The target is beta-microseminoprotein from Archelosauria, possibly just one domain of it. Its binding site is a set of strands and adjoining loops, approached here by a 63-residue minibinder.

Target sequence: MGPVSHSKSLKCFENLKITMGCVENRKLYHFGVVWKTKDCFRCECQPRAMICCSLVFRPTKYDRENCIAMFHKKSCSMRVVWKSDPQEPCNVFAGVG

Starting binder: MSERVLEYLRRVLRRIAESGRVRPNTAQEWIVKDYEENEKITFTIFYDEEGRIVDVEASVEKQ

The two are predicted to dock like this:
Amino acid sequence: MGPVSHSKSLKCFENLKITMGCVENRKLYHFGVVWKTKDCFRCECQPRAMICCSLVFRPTKYDRENCIAMFHKKSCSMRVVWKSDPQEPCNVFAGVG
Amino acid sequence: MSERVLEYLRRVLRRIAESGRVRPNTAQEWIVKDYEENEKITFTIFYDEEGRIVDVEASVEKQ
Repeated sequence: MGPVSHSKSLKCFENLKITMGCVENRKLYHFGVVWKTKDCFRCECQPRAMICCSLVFRPTKYDRENCIAMFHKKSCSMRVVWKSDPQEPCNVFAGVG
Repeated sequence: MSERVLEYLRRVLRRIAESGRVRPNTAQEWIVKDYEENEKITFTIFYDEEGRIVDVEASVEKQ
């Protein structure tokens, strides 16, 4: 048994070999494992840290008066379309991914 | 920038170099959750027209 009850007395195994991974949403990911979060991030477990980048390119410059950005969660994508004709794409001049 | 934050930036840059997929004239956000310091570090990587990195911003948030 390792350590550690809910008690705050003593860390039973501070001399330990640490966790070999990252814990996220009550799951253990070993070092080097890559996964996709429900928030559309691609995350990798590394020593001391979880490192993530966004899977979603977010448009930041487009004609906001005539166009609207739509998010499609299943594909982790955003489309910018004409408000008057949502089947047609608008030009996007900048974004953040 | 602290040595710890610079080390995380180096890890991010290594992954960027390995990926080979960068969109010119964009920015890219990377999030690092540091388990020891309970911090969230957000790096914003700015790319020019040729896809080269021209600036990096870092912000640190205690969790």

The binder's first strand pairs with the target's backbone at M50, C52, G95 and G97, while its first helix faces target residues from E44 to I51. All structures and outcomes here come from computer prediction, not measurement. Each variant makes a substitution in the best design so far, the incumbent, and is compared with it.

Binder Y8, in the first helix, rests against target A49; what does Y8F do? Computed binding goes up, and this variant becomes the incumbent. F8 touches target R48 as well as A49, although binder T26 leaves target F57 and binder A27 loses its backbone bond to G95. A ring without a hydroxyl probably sits more comfortably against these side chains' nonpolar parts.

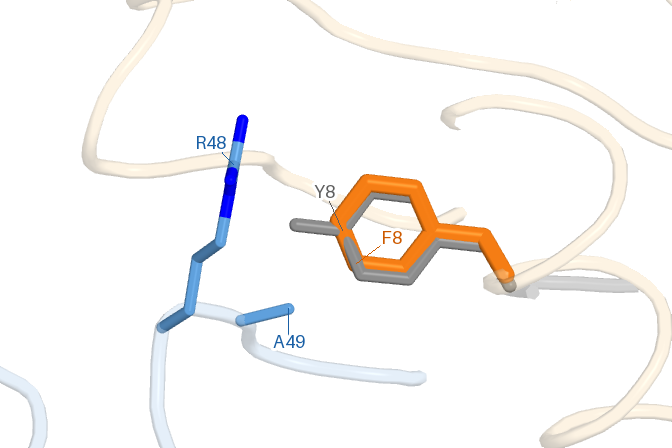
Y8F beside target R48 and A49, with the old side chain gray, the new one orange and the target's residues blue. The close-ups each come from a single predicted structure, whose polar contacts are dashed; the text follows the consensus of the predictions, so the two can differ.

The binder's loop residue Y35 touches target C22, E24, R48, A49 and M50, hydrogen-bonding to E24 and the R48 backbone; how does Y35F fare? It ranks level, so Y35 stays. F35 loses E24 but keeps the rest, suggesting that the hydroxyl is dispensable.

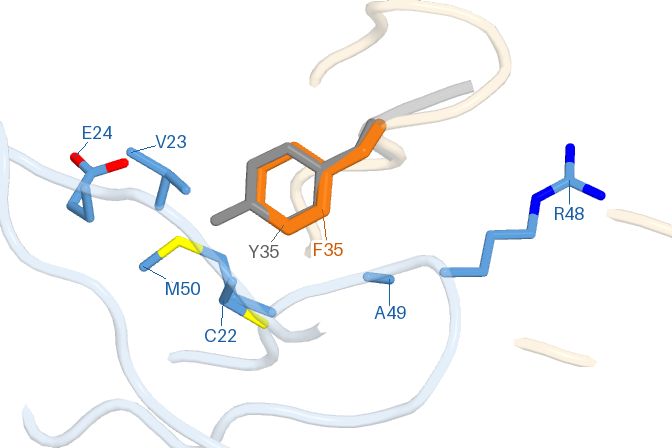
Y35F with target C22, E24, R48, A49 and M50.

Next door, binder E36 lies against target R48 and forms a salt bridge with it; what follows from E36Q? The prediction hardly moves. Q36 stays against R48 and hydrogen-bonds to it, which may stand in for the charge pair.

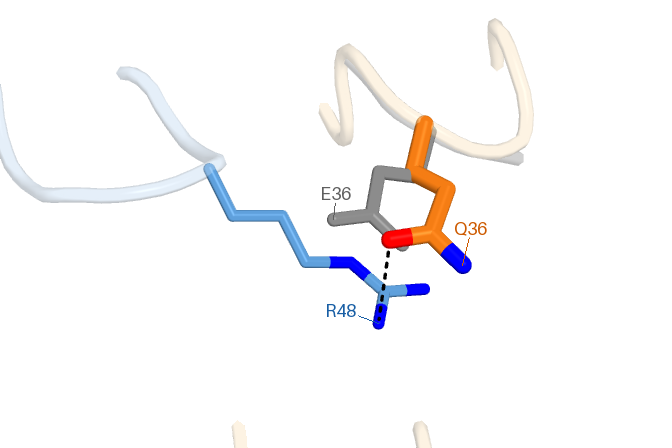
E36Q beside target R48.

What if that same salt-bridging glutamate becomes nonpolar, in E36L? Computed binding holds steady, and E36 is retained. Leucine touches target R48 without any polar bond, so the salt bridge apparently contributes little.

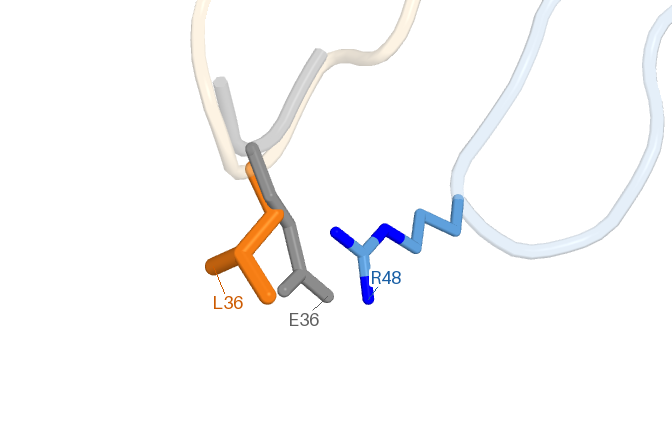
E36L beside target R48.

Binder R11 reaches from the helix to touch target I51 and hydrogen-bond to Q46 and the P47 backbone; where does R11N rank? It ranks lower. N11 makes neither bond and only grazes I51, while binder W30 loses contact with target C52. Asparagine is polar, but probably too short to span the gap.

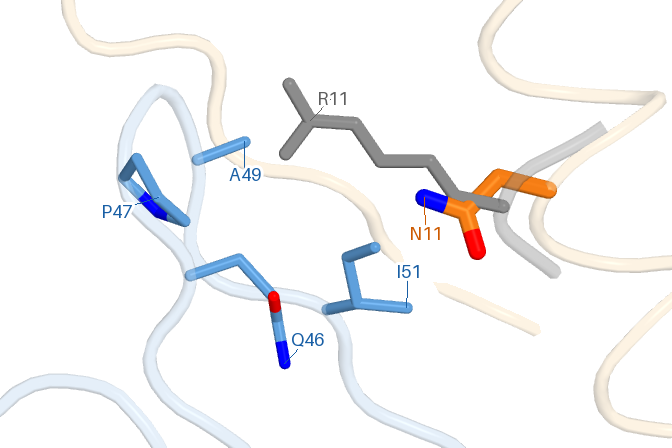
R11N with target Q46, P47, A49 and I51.

In the incumbent, the binder's strand residue T26 has no consistent partner on the target; what comes of T26S? The result is a predicted gain, and the new incumbent carries Y8F+T26S. S26 touches target F57 and hydrogen-bonds to the G95 backbone. Binder N25 gains a bond to the target's F93 backbone, and binder A27 regains its pairing with G95. Removing threonine's methyl group may let this stretch settle closer to the target.

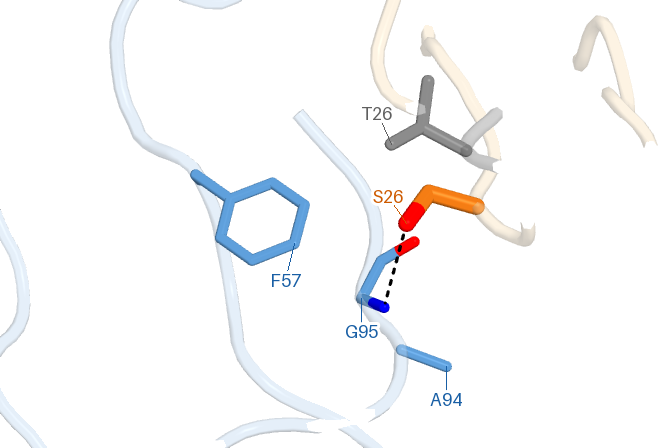
T26S with target F57, A94 and G95.

Binder F8 lies against target R48 and A49; how does the larger ring of F8W compare? Computed binding goes down. W8 keeps these contacts, but binder R11 loses its bonds to target Q46 and P47. The extra bulk may shift the helix, at a cost that a new salt bridge from binder E37 to target R48 does not repay.

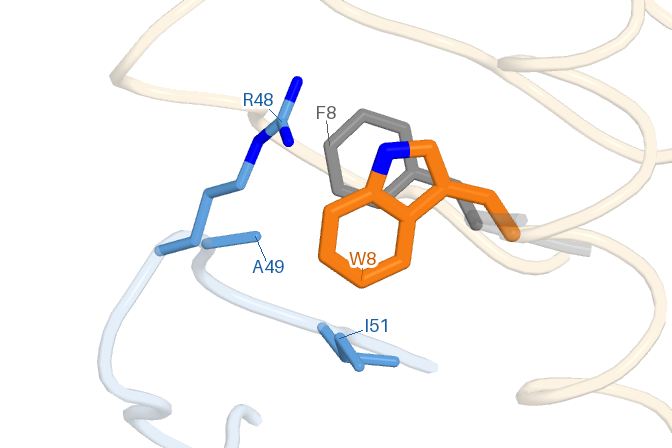
F8W with target R48, A49 and I51.

R23, in a binder loop, leans on target F57; what is the effect of R23I? The ranking is essentially unchanged, and R23 remains. I23 touches both F57 and G97, so neither the positive charge nor the added contact seems important.

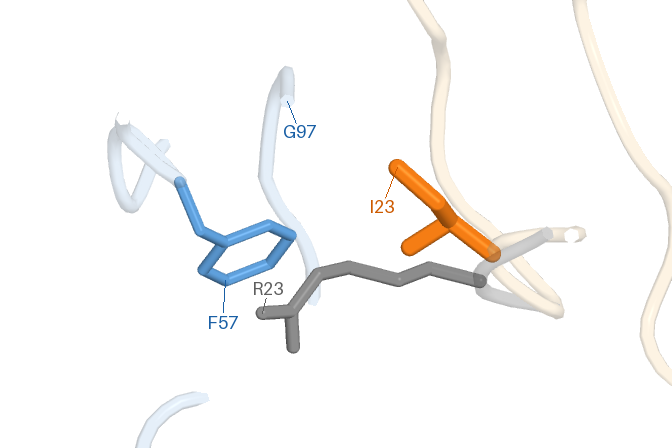
R23I with target F57 and G97.

Returning to binder R11 and its contacts with target Q46, P47 and I51, what happens with the charge reversal R11E? It brings a predicted loss. Like asparagine, glutamate drops the hydrogen bonds and only brushes I51, and binder W30 again leaves target C52. Since neutral and acidic replacements both rank lower, arginine's reach and hydrogen-bond donors are the likely missing features.

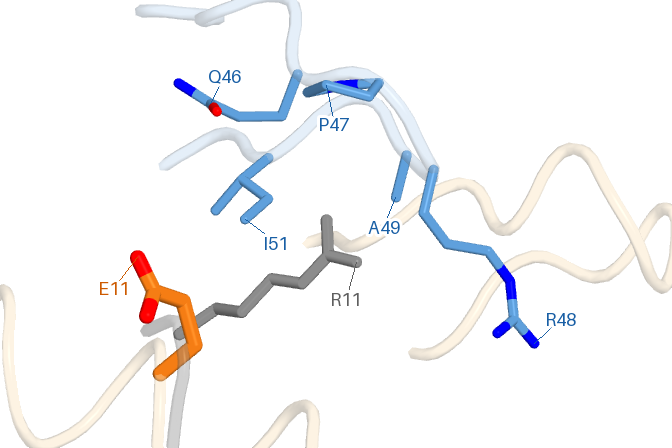
R11E with target Q46, P47, R48, A49 and I51.

How does an aromatic ring fare in place of the binder glutamate that pairs with target R48, in E36Y? There is no clear predicted gain or loss. Y36 touches R48 and also reaches target I18, but the wider contact earns it no place in the incumbent. This loop position appears broadly tolerant.

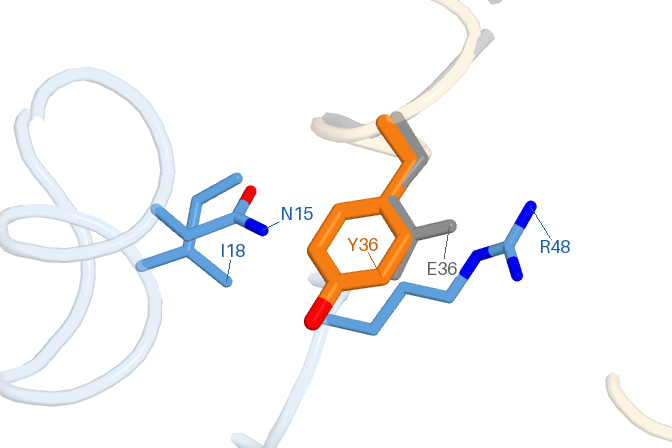
E36Y with target N15, I18 and R48.

F8I trades the binder's ring against target R48 and A49 for a branched aliphatic side chain; what results? Computed binding drops sharply. I8 makes no lasting contact with the target, and binder W30 loses target C52. Hydrophobicity alone seems insufficient: isoleucine probably lacks the ring's reach and flat face.

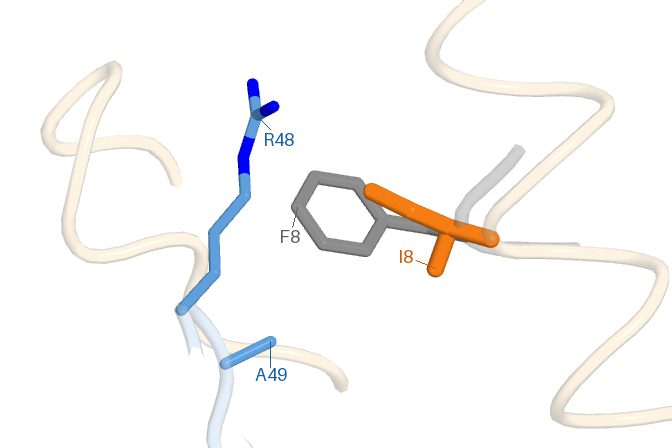
F8I beside target R48 and A49.

The binder's strand residue Q28 only skims target G97; where does Q28N land? It comes out about even, so Q28 stays. N28 is similarly marginal, brushing target V96 and G97. New contacts from binder R21, R23 and S26 to target C53, G97 and G95, respectively, bring no evident benefit.

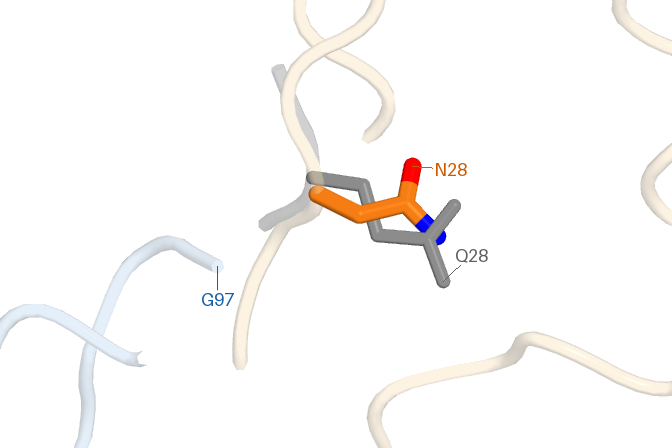
Q28N near target G97.

W30, on the same binder strand, spreads over target I51, C52 and C53; what does W30I do? The variant ranks alongside the incumbent, which keeps W30. I30 touches only C53, and binder E29 loses its backbone bond to target S54. The contacts do not explain why these losses cost so little.

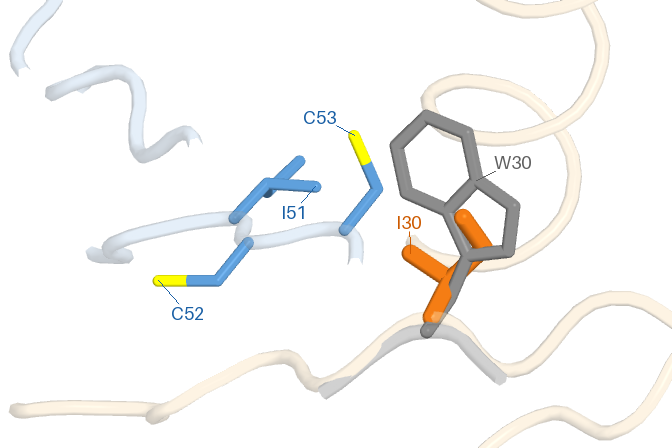
W30I with target I51, C52 and C53.

Binder N25, in the loop before the strand, hydrogen-bonds to the target's F93 backbone; what about lengthening it with N25Q? This variant ranks lower. Q25 loses that bond and merely skirts target A94. The amide group is the same, so the extra methylene probably carries it out of position.

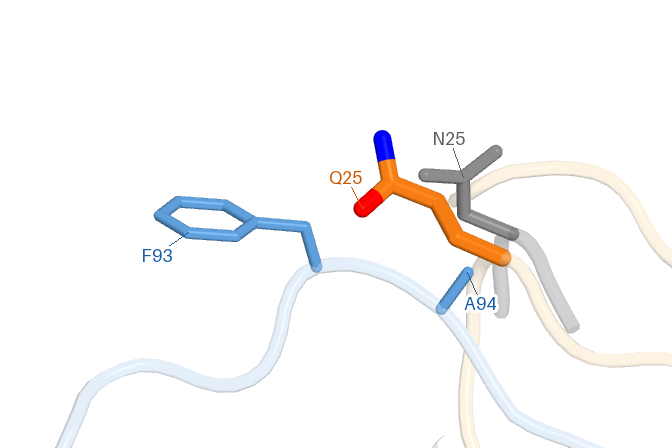
N25Q with target F93 and A94.

Binder R4, early in the helix, sits near the similarly positive target R48; how does R4I compare? Computed binding is about the same. I4 replaces the potential repulsion with a nonpolar contact to R48, suggesting that the neighboring charges were costing little.

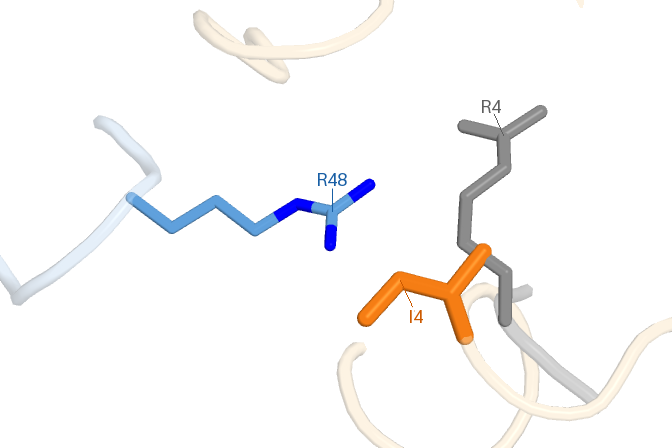
R4I beside target R48.

And if the binder's arginine near target R48 takes the opposite charge, in R4E? The ranking again holds. E4 makes only glancing contact with R48 and forms no salt bridge. Binder R11 loses target Q46 and I51 but keeps its bond to P47, while binder V12 and R15 now touch I51, perhaps compensating.

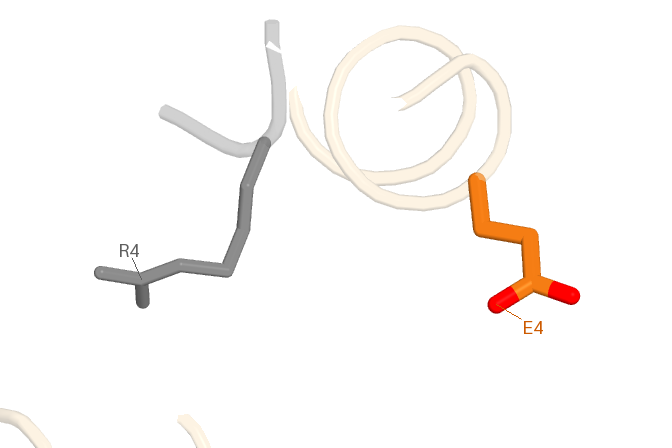
R4E, with the old binder laid onto the new pose and no target residue near enough to be drawn.

What does R4H make of that same binder position, where arginine neighbors target R48? It shows no appreciable predicted change, and R4 stays. H4 scarcely reaches R48, although binder D34 gains a close contact with that target residue. The chemistry at position 4 seems to matter little.

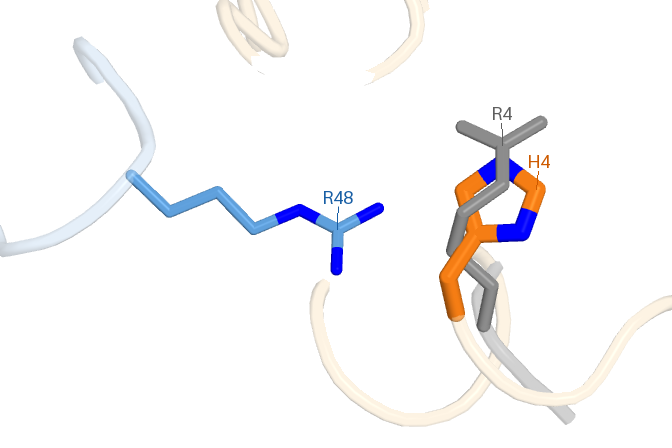
R4H near target R48.

F8A cuts the binder's ring at target R48 and A49 down to a methyl group; how does it rank? Computed binding falls. A8 has no persistent target contact, binder D34 loses its salt bridge to R48, and binder R11 now lies near that positive residue. The missing ring is the likely cause, though the contacts do not explain why alanine costs less than isoleucine.

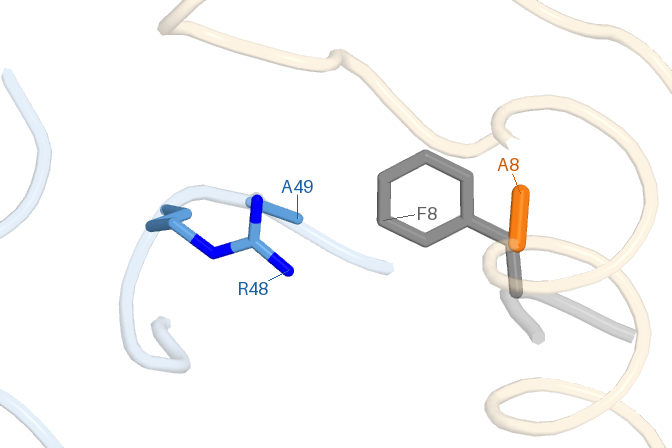
F8A beside target R48 and A49.

Binder R23 rests on target F57; what happens when R23P puts proline in this loop? The variant is on a par with the incumbent and is not adopted. P23 has no regular target contact, and binder E29 loses its backbone bond to target S54. Touching F57 from this position appears optional.

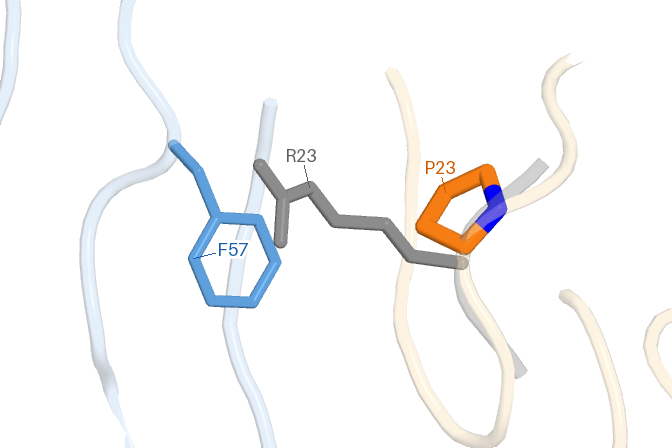
R23P near target F57.

The best design overall is Y8F+T26S, which ranks far higher than the start and has a confidently predicted interface.

Final binder: MSERVLEFLRRVLRRIAESGRVRPNSAQEWIVKDYEENEKITFTIFYDEEGRIVDVEASVEKQ

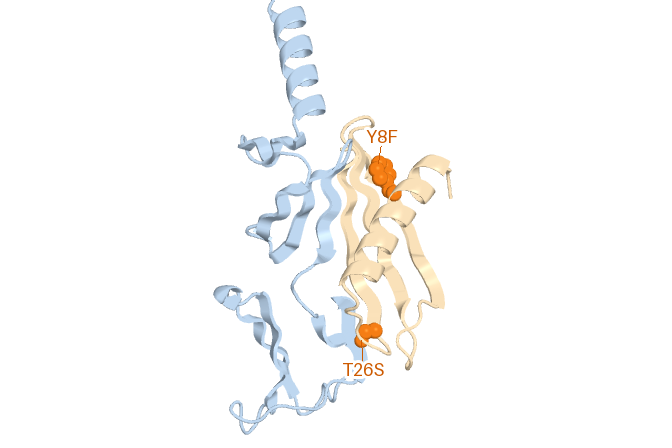
The final complex, with the target pale blue, the binder pale orange and the side chains that differ from the start as orange spheres.

Against this target, the predictions favor phenylalanine at binder position 8, lying against target R48 and A49. Tyrosine, tryptophan, alanine and especially isoleucine are best avoided there. They favor arginine at binder position 11, long enough to hydrogen-bond to target Q46 and the P47 backbone, over asparagine or glutamate. Near the target's C-terminus they favor short polar side chains that bond to its backbone: binder N25 to F93 and binder S26 to G95, rather than the longer glutamine or branched threonine.

These positions flank a binder strand paired with target M50, C52, S54, G95 and G97. Its side-chain contacts include I31 to target F41, V32 to I51 and K33 to E24, but their importance is untested. Binder positions 4, 23, 28, 30, 35 and 36 tolerate the substitutions tried, and adjusting charge at 4 or 36 to suit target R48 brings no predicted gain. The predictions favor side chains of the right length and shape at 8, 11, 25 and 26 over simply adding contacts.